The target is antitermination protein Q.

Target sequence: MRDIQMVLNQWGAWASEGNSDVDWAPIAAGFKGLVPSTRKTRAQCCDDDGFAIDAAVLRLKKYNPYYFQLIVMHYIKASALRAMGTKLGISHNEVSKRLQAAEGFIEGVLAVSGVTLELDKCVQKEIINKVA

Starting nanobody (VHH), numbered sequentially along the chain: QVQLQESGGGLVQAGGSLRLSCAASGYSVDIYATGWYRQAPGKEREFVAAIDLDDNINYADSVKGRFTISRDNAKNTVYLQMNSLKPEDTAVYYCAALLGFSGKKTYWGQGTQVTVSS

Predicted structure:
């Protein structure tokens, strides 16, 4: 069973660190100038996991740009739920509900795509040992 | 692993047309931005055209109205239709894919030569 919040935390740390030296600005304007994360305790996923998760997140962007913005605010920009609620004009409980919907979409994409992450191997072994 | 295979280059007279193909594997062209760059002898590699997941298309000013980018999601292939070719279009044309959030990784094809004789 996948812990999607842990996955997206590691993806967010990974995604916020690098910049391309190729100017795609006409196409990728929404991605340019990412704000560095100050969450020093967050582990980063490896590149292979990062690209796989990134593909699922981009499918969310195509499906629901609003949910995609919530993922970016929380996991890339490290905004707390209350700060997000203030900015969006909704309660932090409503932010939490909408964020959970966005997370569920990404988890579903990863599941139906048959994606295997480096992170899954450790979590999957732990679950199997406890159930047995 | 991402792989990009260009084809369709060649020698053509000014005013002629060519169609370049970029067959992609290891990613979906309907998710990640895919496009074309070119490098003429003694010049820096320059942007030509690109298409992203939202079907936003951008062209360099020097090719607008003459070049058309398109994609075939079923074949995972991006095309560049080049019409009204000029000698200054002579270059090696590279297919490029932008992977990762904020363009963290760009993958390049091996390039295909386009030569436009005057």
């Amino acid at each position: 069973m996948r812990d999607i919040q842990m996955v997206l935390n590691q993806w967010g740390a990974w995604a916020s660190e690098g910049n391309s030296d190729v100017d795609w600005a006409p196409i990728a304007a929404g991605f340019k100038g990412l704000v560095p994360s100050t969450r020093k305790t967050r582990a980063q996923c490896c590149d292979d996991d990062g690209f796989a998760i990134d593909a699922a997140v981009l499918r969310l962007k195509k499906y629901n740009p609003y949910y995609f913005q919530l993922i970016v605010m929380h996991y890339i920009k490290a905004s707390a739920l209350r700060a997000m609620g203030t900015k969006l004009g909704i309660s932090h409980n409503e932010v939490s509900k909408r964020l959970q919907a966005a997370e569920g979409f990404i988890e579903g994409v990863l599941a139906v795509s048959g994606v295997t992450l480096e992170l899954d191997k450790c979590v999957q072994k732990e679950i199997i040992n406890k159930v047995a | 692993q991402v792989q990009l295979q260009e084809s369709g280059g060649g020698l053509v007279q000014a005013g002629g047309s060519l169609r370049l193909s970029c067959a992609a594997s290891g990613y979906s062209v309907d998710i990640y931005a895919t496009g074309w760059y070119r490098q003429a002898p003694g010049k820096e590699r320059e942007f030509v055209a690109a298409i992203d997941l939202d079907d936003n298309i951008n062209y360099a000013d020097s090719v607008k109205g003459r070049f058309t980018i398109s994609r075939d999601n079923a074949k995972n292939t991006v095309y560049l239709q080049m019409n009204s070719l000029k000698p200054e279009d002579t270059a090696v044309y590279y297919c490029a894919a932008l992977l990762g959030f904020s363009g963290k990784k760009t993958y390049w094809g091996q390039g295909t030569q386009v030569t436009v004789s005057s």

All structures and outcomes here are computed, so every statement about binding rests on a prediction rather than a measurement.

N58F+G100W, in CDR2 and CDR3 of the binder, is expected to hurt relative to the starting design, which serves as the reference. Both edits add aromatic bulk, and one removes a flexible glycine. Neither design can be placed reliably on the target, so contacts cannot explain the result. The edits are dropped.

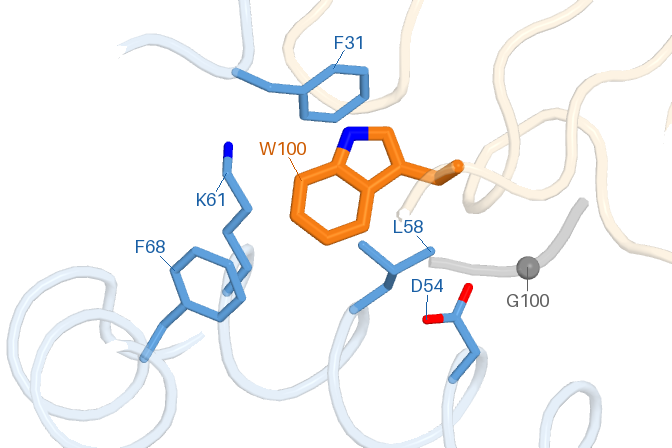
G100W near target F31, D54, L58, K61 and F68, with the old binder laid onto the new pose, the old side chain gray, the new one orange and target residues blue. Here and below, any dashes link polar atoms that lie close in one sampled model; a bond that most other predictions lack is treated as absent in the text.

L99M, in CDR3, is predicted to make little difference. One hydrophobic side chain replaces another of similar size, and the binding mode remains unresolved. The reference keeps L99.

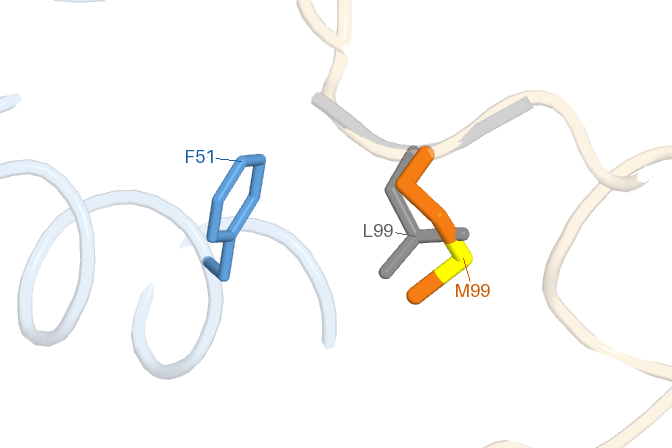
L99M beside target F51.

D30N, in CDR1, is computed to be unfavorable. The edit removes a negative charge while roughly preserving shape. The charge may matter, but with no trustworthy pose before or after, no partner can be assigned to it. D30 stays.

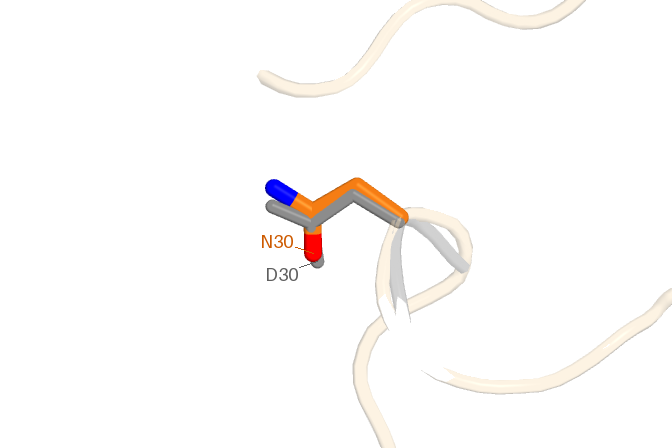
D30N with the old binder laid onto the new pose and no target residue close enough to draw.

A96G+T106S, at the two ends of CDR3, comes out about neutral in the prediction. Each edit removes a methyl group. In the variant, binder S106 rests against target W24, while G96 has no consistent partner. The reference offers no dependable contacts for comparison, and neither edit is kept.

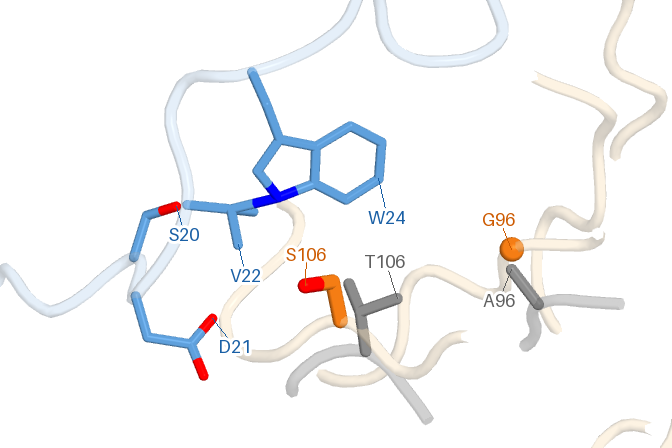
A96G+T106S with target S20, D21, V22 and W24.

S102L, in CDR3, is predicted to stabilize the complex greatly. With serine here the binder has no settled placement; with leucine it adopts a pose in which the new side chain packs against target L34. A plausible reading is that a larger, nonpolar side chain suits this hydrophobic spot better than a small hydroxyl and helps the whole loop seat. This variant becomes the reference.

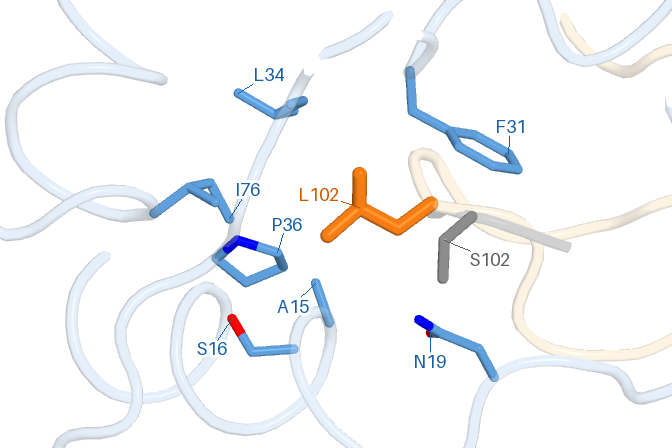
S102L among target A15, S16, N19, F31, L34, P36 and I76.

A33P+G35R, both in CDR1, is expected to hurt badly. In the reference, binder A33 grazes target W24 and I27, and G35 lies just within reach of W24. The variant loses any reliable pose. Proline restricts the backbone and arginine adds bulk and charge where there was no side chain, but this pair alone cannot separate their effects. Both are discarded.

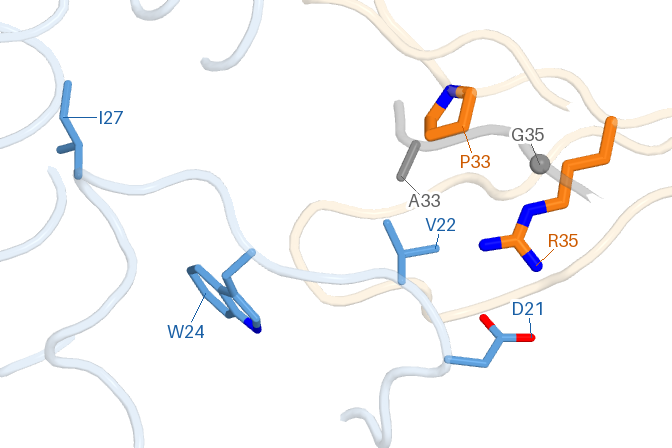
A33P+G35R with target D21, V22, W24 and I27.

A50Y+K104I, spanning CDR2 and CDR3, is computed to be strongly unfavorable. Before the edits, binder A50 packs against target W24 and I27. Binder K104 hydrogen-bonds to the backbone of target W14 and E17, lies along W14 and F51, and pairs backbone to backbone with S20. Afterwards the binder cannot be docked with confidence. Isoleucine has no amino group to donate hydrogen bonds, a possible cause, although the larger ring at position 50 arrives at the same time. The reference stands.

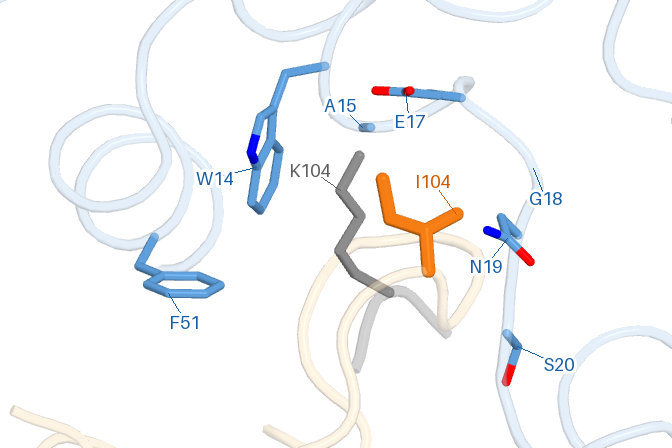
K104I with target W14, E17, S20, F51 and their neighbors.

G35R on its own is predicted to destabilize the complex severely. Glycine's light contact with target W24 gives way to an unresolved pose, so this edit does not need A33P to do damage. A long, charged side chain probably fits poorly in the space beside the target's tryptophan. G35 is retained.

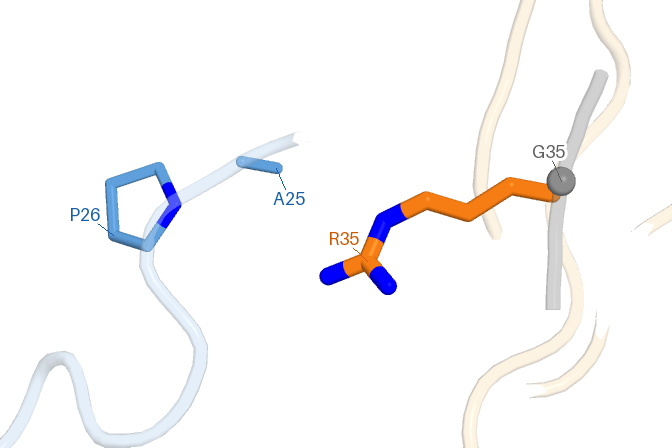
G35R near target A25 and P26.

I31L+L53S, in CDR1 and CDR2, is expected to help. Binder L31 keeps the isoleucine's contacts with target A55 and R59 and also reaches L58. Binder position 53 gives up packing against target L58 and K62 and instead makes a backbone hydrogen bond to K62, while binder D30 loses its salt bridge to that lysine. Leucine's different branching may fit this helix better, and serine may suit the charged surroundings, but neither edit is isolated. Both are carried forward, with S102L, as the reference.

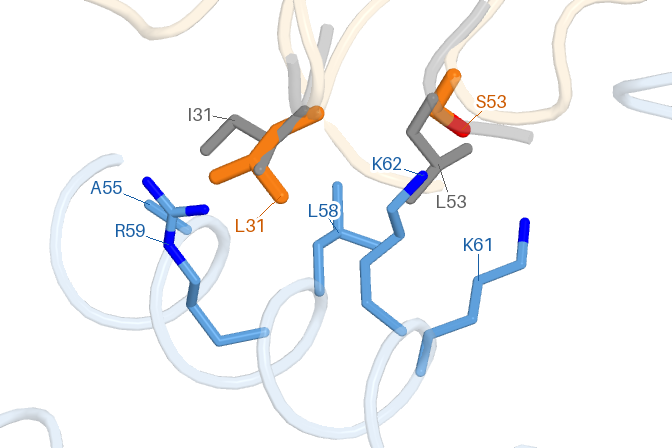
I31L+L53S with target A55, L58, R59, K61 and K62.

For F101Y, in CDR3, the computed outcome is essentially unchanged. Either ring packs against target L58, F68 and V72, and the backbone hydrogen bond to target D54 persists. Tyrosine trades target W11 for L34, and binder N58 loses its contact with target I27. The hydrophobic patch seems to accept both aromatics with no net gain from the hydroxyl. The reference keeps F101.

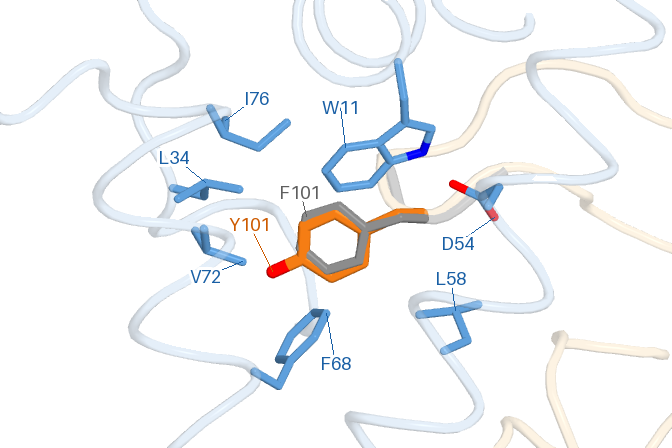
F101Y among target W11, L34, D54, L58, F68, V72 and I76.

G35R+F101Y is computed to be highly unfavorable. The pose shifts, and binder R35 finds no lasting partner. Y101 lies against target L34, F68, V72 and I76, away from W11 and L58, though its backbone still bonds to D54. The hydrogen bonds from binder S28 to target R59 and from binder Y37 to the target D23 backbone disappear, as does the packing of binder A50 against target I27. Given the single-edit variants, arginine is the likely cause. The pair is rejected.

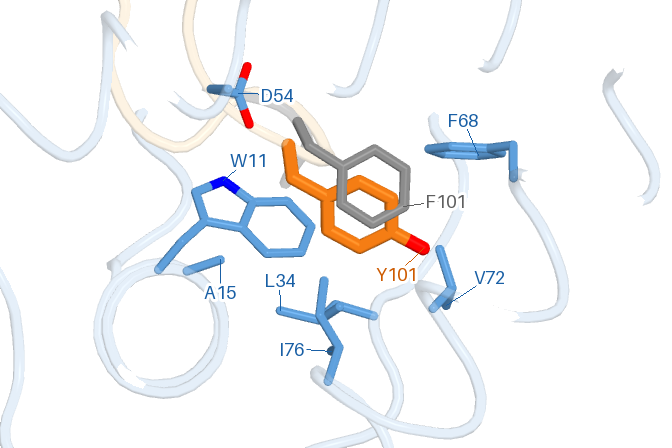
F101Y in the paired variant, with target W11, A15, L34, D54, F68, V72 and I76.

S53F+L102T, in CDR2 and CDR3, is predicted to destabilize the complex markedly. Binder F53 keeps the backbone hydrogen bond to target K62 and adds packing against F31, L58 and K61. Binder L102, which in this reference only brushes target A15, S16, N19 and I76, becomes a threonine that contacts A15 and hydrogen-bonds to its backbone. These new contacts do not explain the loss. It may stem from reduced hydrophobicity at position 102, or from repulsion as binder R71 comes close to target K62. Neither edit is adopted.

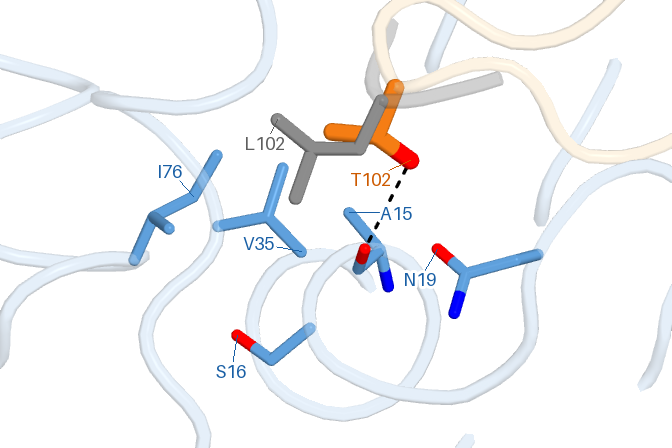
L102T with target A15, S16, N19, V35 and I76.

A33P alone is expected neither to help nor to hurt. Where alanine only skims target W24, proline packs against W24 and I27. CDR1 evidently tolerates the ring in this reference, which supports G35R as the damaging half of the earlier pair. A33 stays.

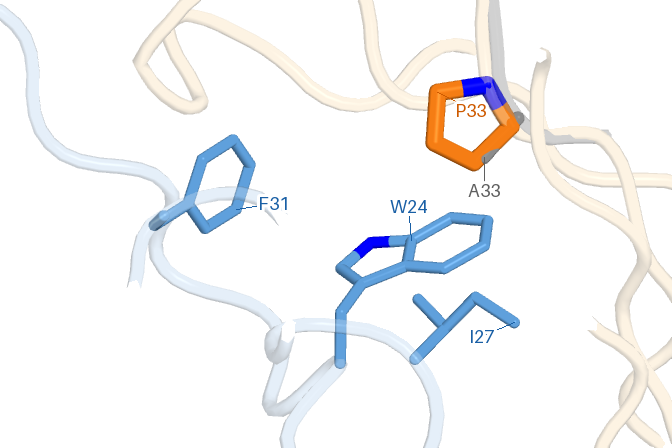
A33P beside target W24, I27 and F31.

Y107D, at the end of CDR3, leaves predicted stability about where it was. The tyrosine has only a glancing contact with target F51, and aspartate has no regular partner; elsewhere, binder F101 picks up target F31. Tolerance of such a different side chain suggests that position 107 is peripheral. The edit is not kept.

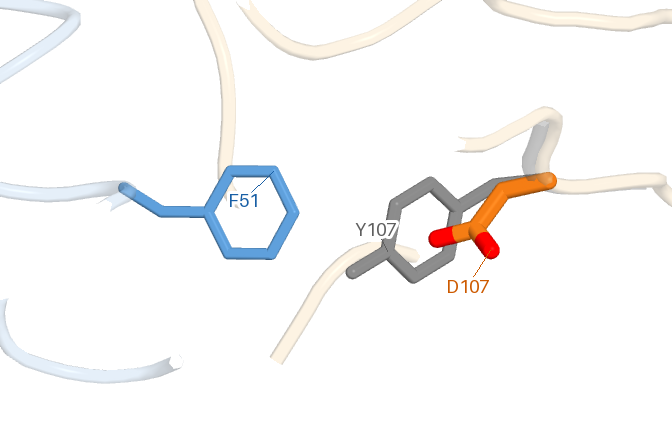
Y107D near target F51.

L98F, in CDR3, is expected to hurt considerably. Leucine packs against target W24 and F31, whereas phenylalanine meets I27 instead. Binder Y37 loses its packing with target W24, binder L31 leaves target A55, and the hydrogen bond from binder S28 to target R59 breaks. Binder R71 also nears the like-charged target K62. New contacts from binder F101 and L102, to target I76 and F31 respectively, do not compensate. The rigid ring seems too bulky for this site, and L98 remains.

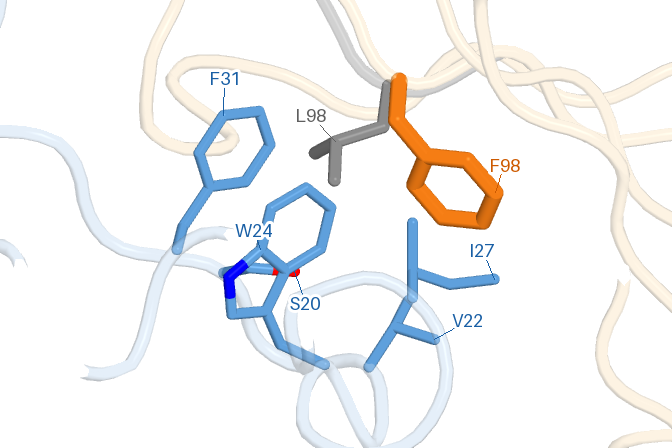
L98F with target S20, V22, W24, I27 and F31.

I57V+L98A, in CDR2 and CDR3, is computed to be very unfavorable. Binder position 57 loses a marginal contact with target I27, and A98 still touches target W24 but no longer F31. Binder Y37 loses its hydrogen bond to the target D23 backbone, while binder N58 and F101 come away from target I27 and L58 respectively. Binder G103 and T106 gain backbone hydrogen bonds to target S20 and D21, without rescuing the variant. Underfilling the site at position 98 is the likelier cause, though I57V is not tested separately. Both edits are dropped.

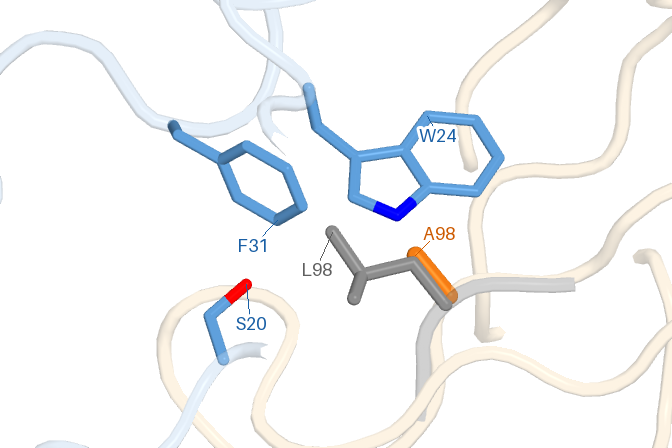
L98A with target S20, W24 and F31.

A50Y by itself is predicted to be roughly neutral. Tyrosine keeps the contact with target W24, exchanges I27 for P26 and hydrogen-bonds to the P26 backbone, while binder N58 loses target I27. This points to K104I as the costly edit in A50Y+K104I, with the caveat that the reference has changed since then. A50 is kept.

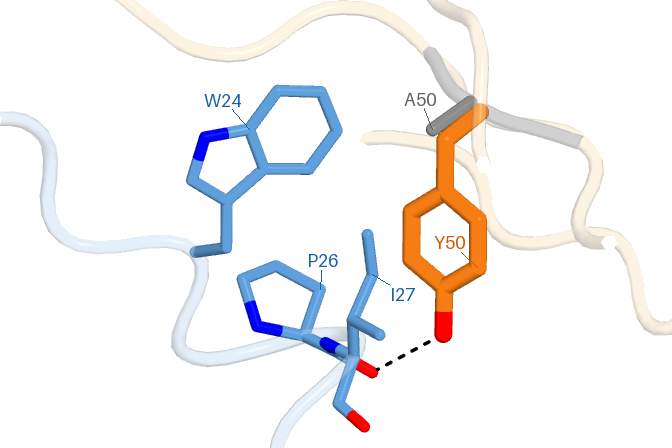
A50Y beside target W24, P26 and I27.

The best design overall is I31L+L53S+S102L. It is predicted to form a much more stable complex than the starting nanobody, with moderate confidence in the modelled interface.

Final sequence: QVQLQESGGGLVQAGGSLRLSCAASGYSVDLYATGWYRQAPGKEREFVAAIDSDDNINYADSVKGRFTISRDNAKNTVYLQMNSLKPEDTAVYYCAALLGFLGKKTYWGQGTQVTVSS

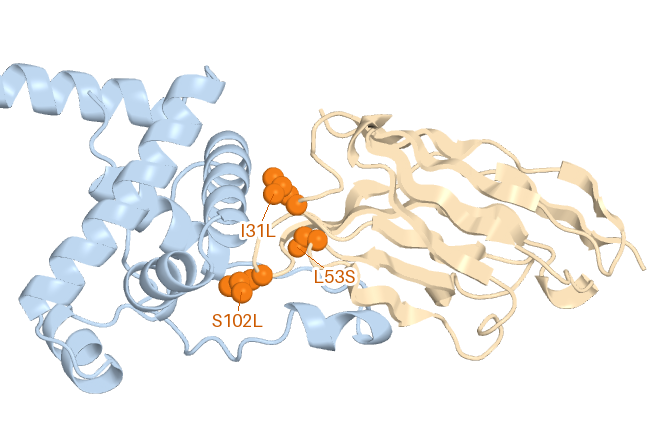
The whole final complex, with the target pale blue, the binder pale orange and the side chains of I31L+L53S+S102L as orange spheres.

Against this target, the predictions favor a binder that fits closely around the stretch from target V22 to F31. Binder Y37, A50, A96, L98 and T106 surround target W24, while binder W108, F47, D52 and N58 cover the nearby V22, P26 and I27. A medium aliphatic side chain is preferred at position 98, and glycine is strongly preferred to arginine at position 35.

In CDR3, they favor an aromatic ring at position 101, phenylalanine or tyrosine, against target L58, F68 and V72. Leucine at 102 gives the largest predicted gain, although its light contacts in the final model do not fully explain why. Lysine at 104 appears worth keeping, since it both packs against target W14 and F51 and hydrogen-bonds to the target backbone.

Along the target helix from D54 to K62, the favored arrangement is nonpolar packing edged by polar and acidic groups. Binder L31 and Y32 cover target L58, with a small serine at position 53 beside target K62. Binder S28 and D30 engage target R59, and binder D54 forms a salt bridge with target K61.

A33P, A50Y and Y107D are tolerated without predicted benefit. The predictions argue against arginine at 35 and phenylalanine at 98 and, less directly because these edits come in pairs, against shrinking L98, replacing K104 with isoleucine, or combining a bulky residue at 53 with a polar one at 102.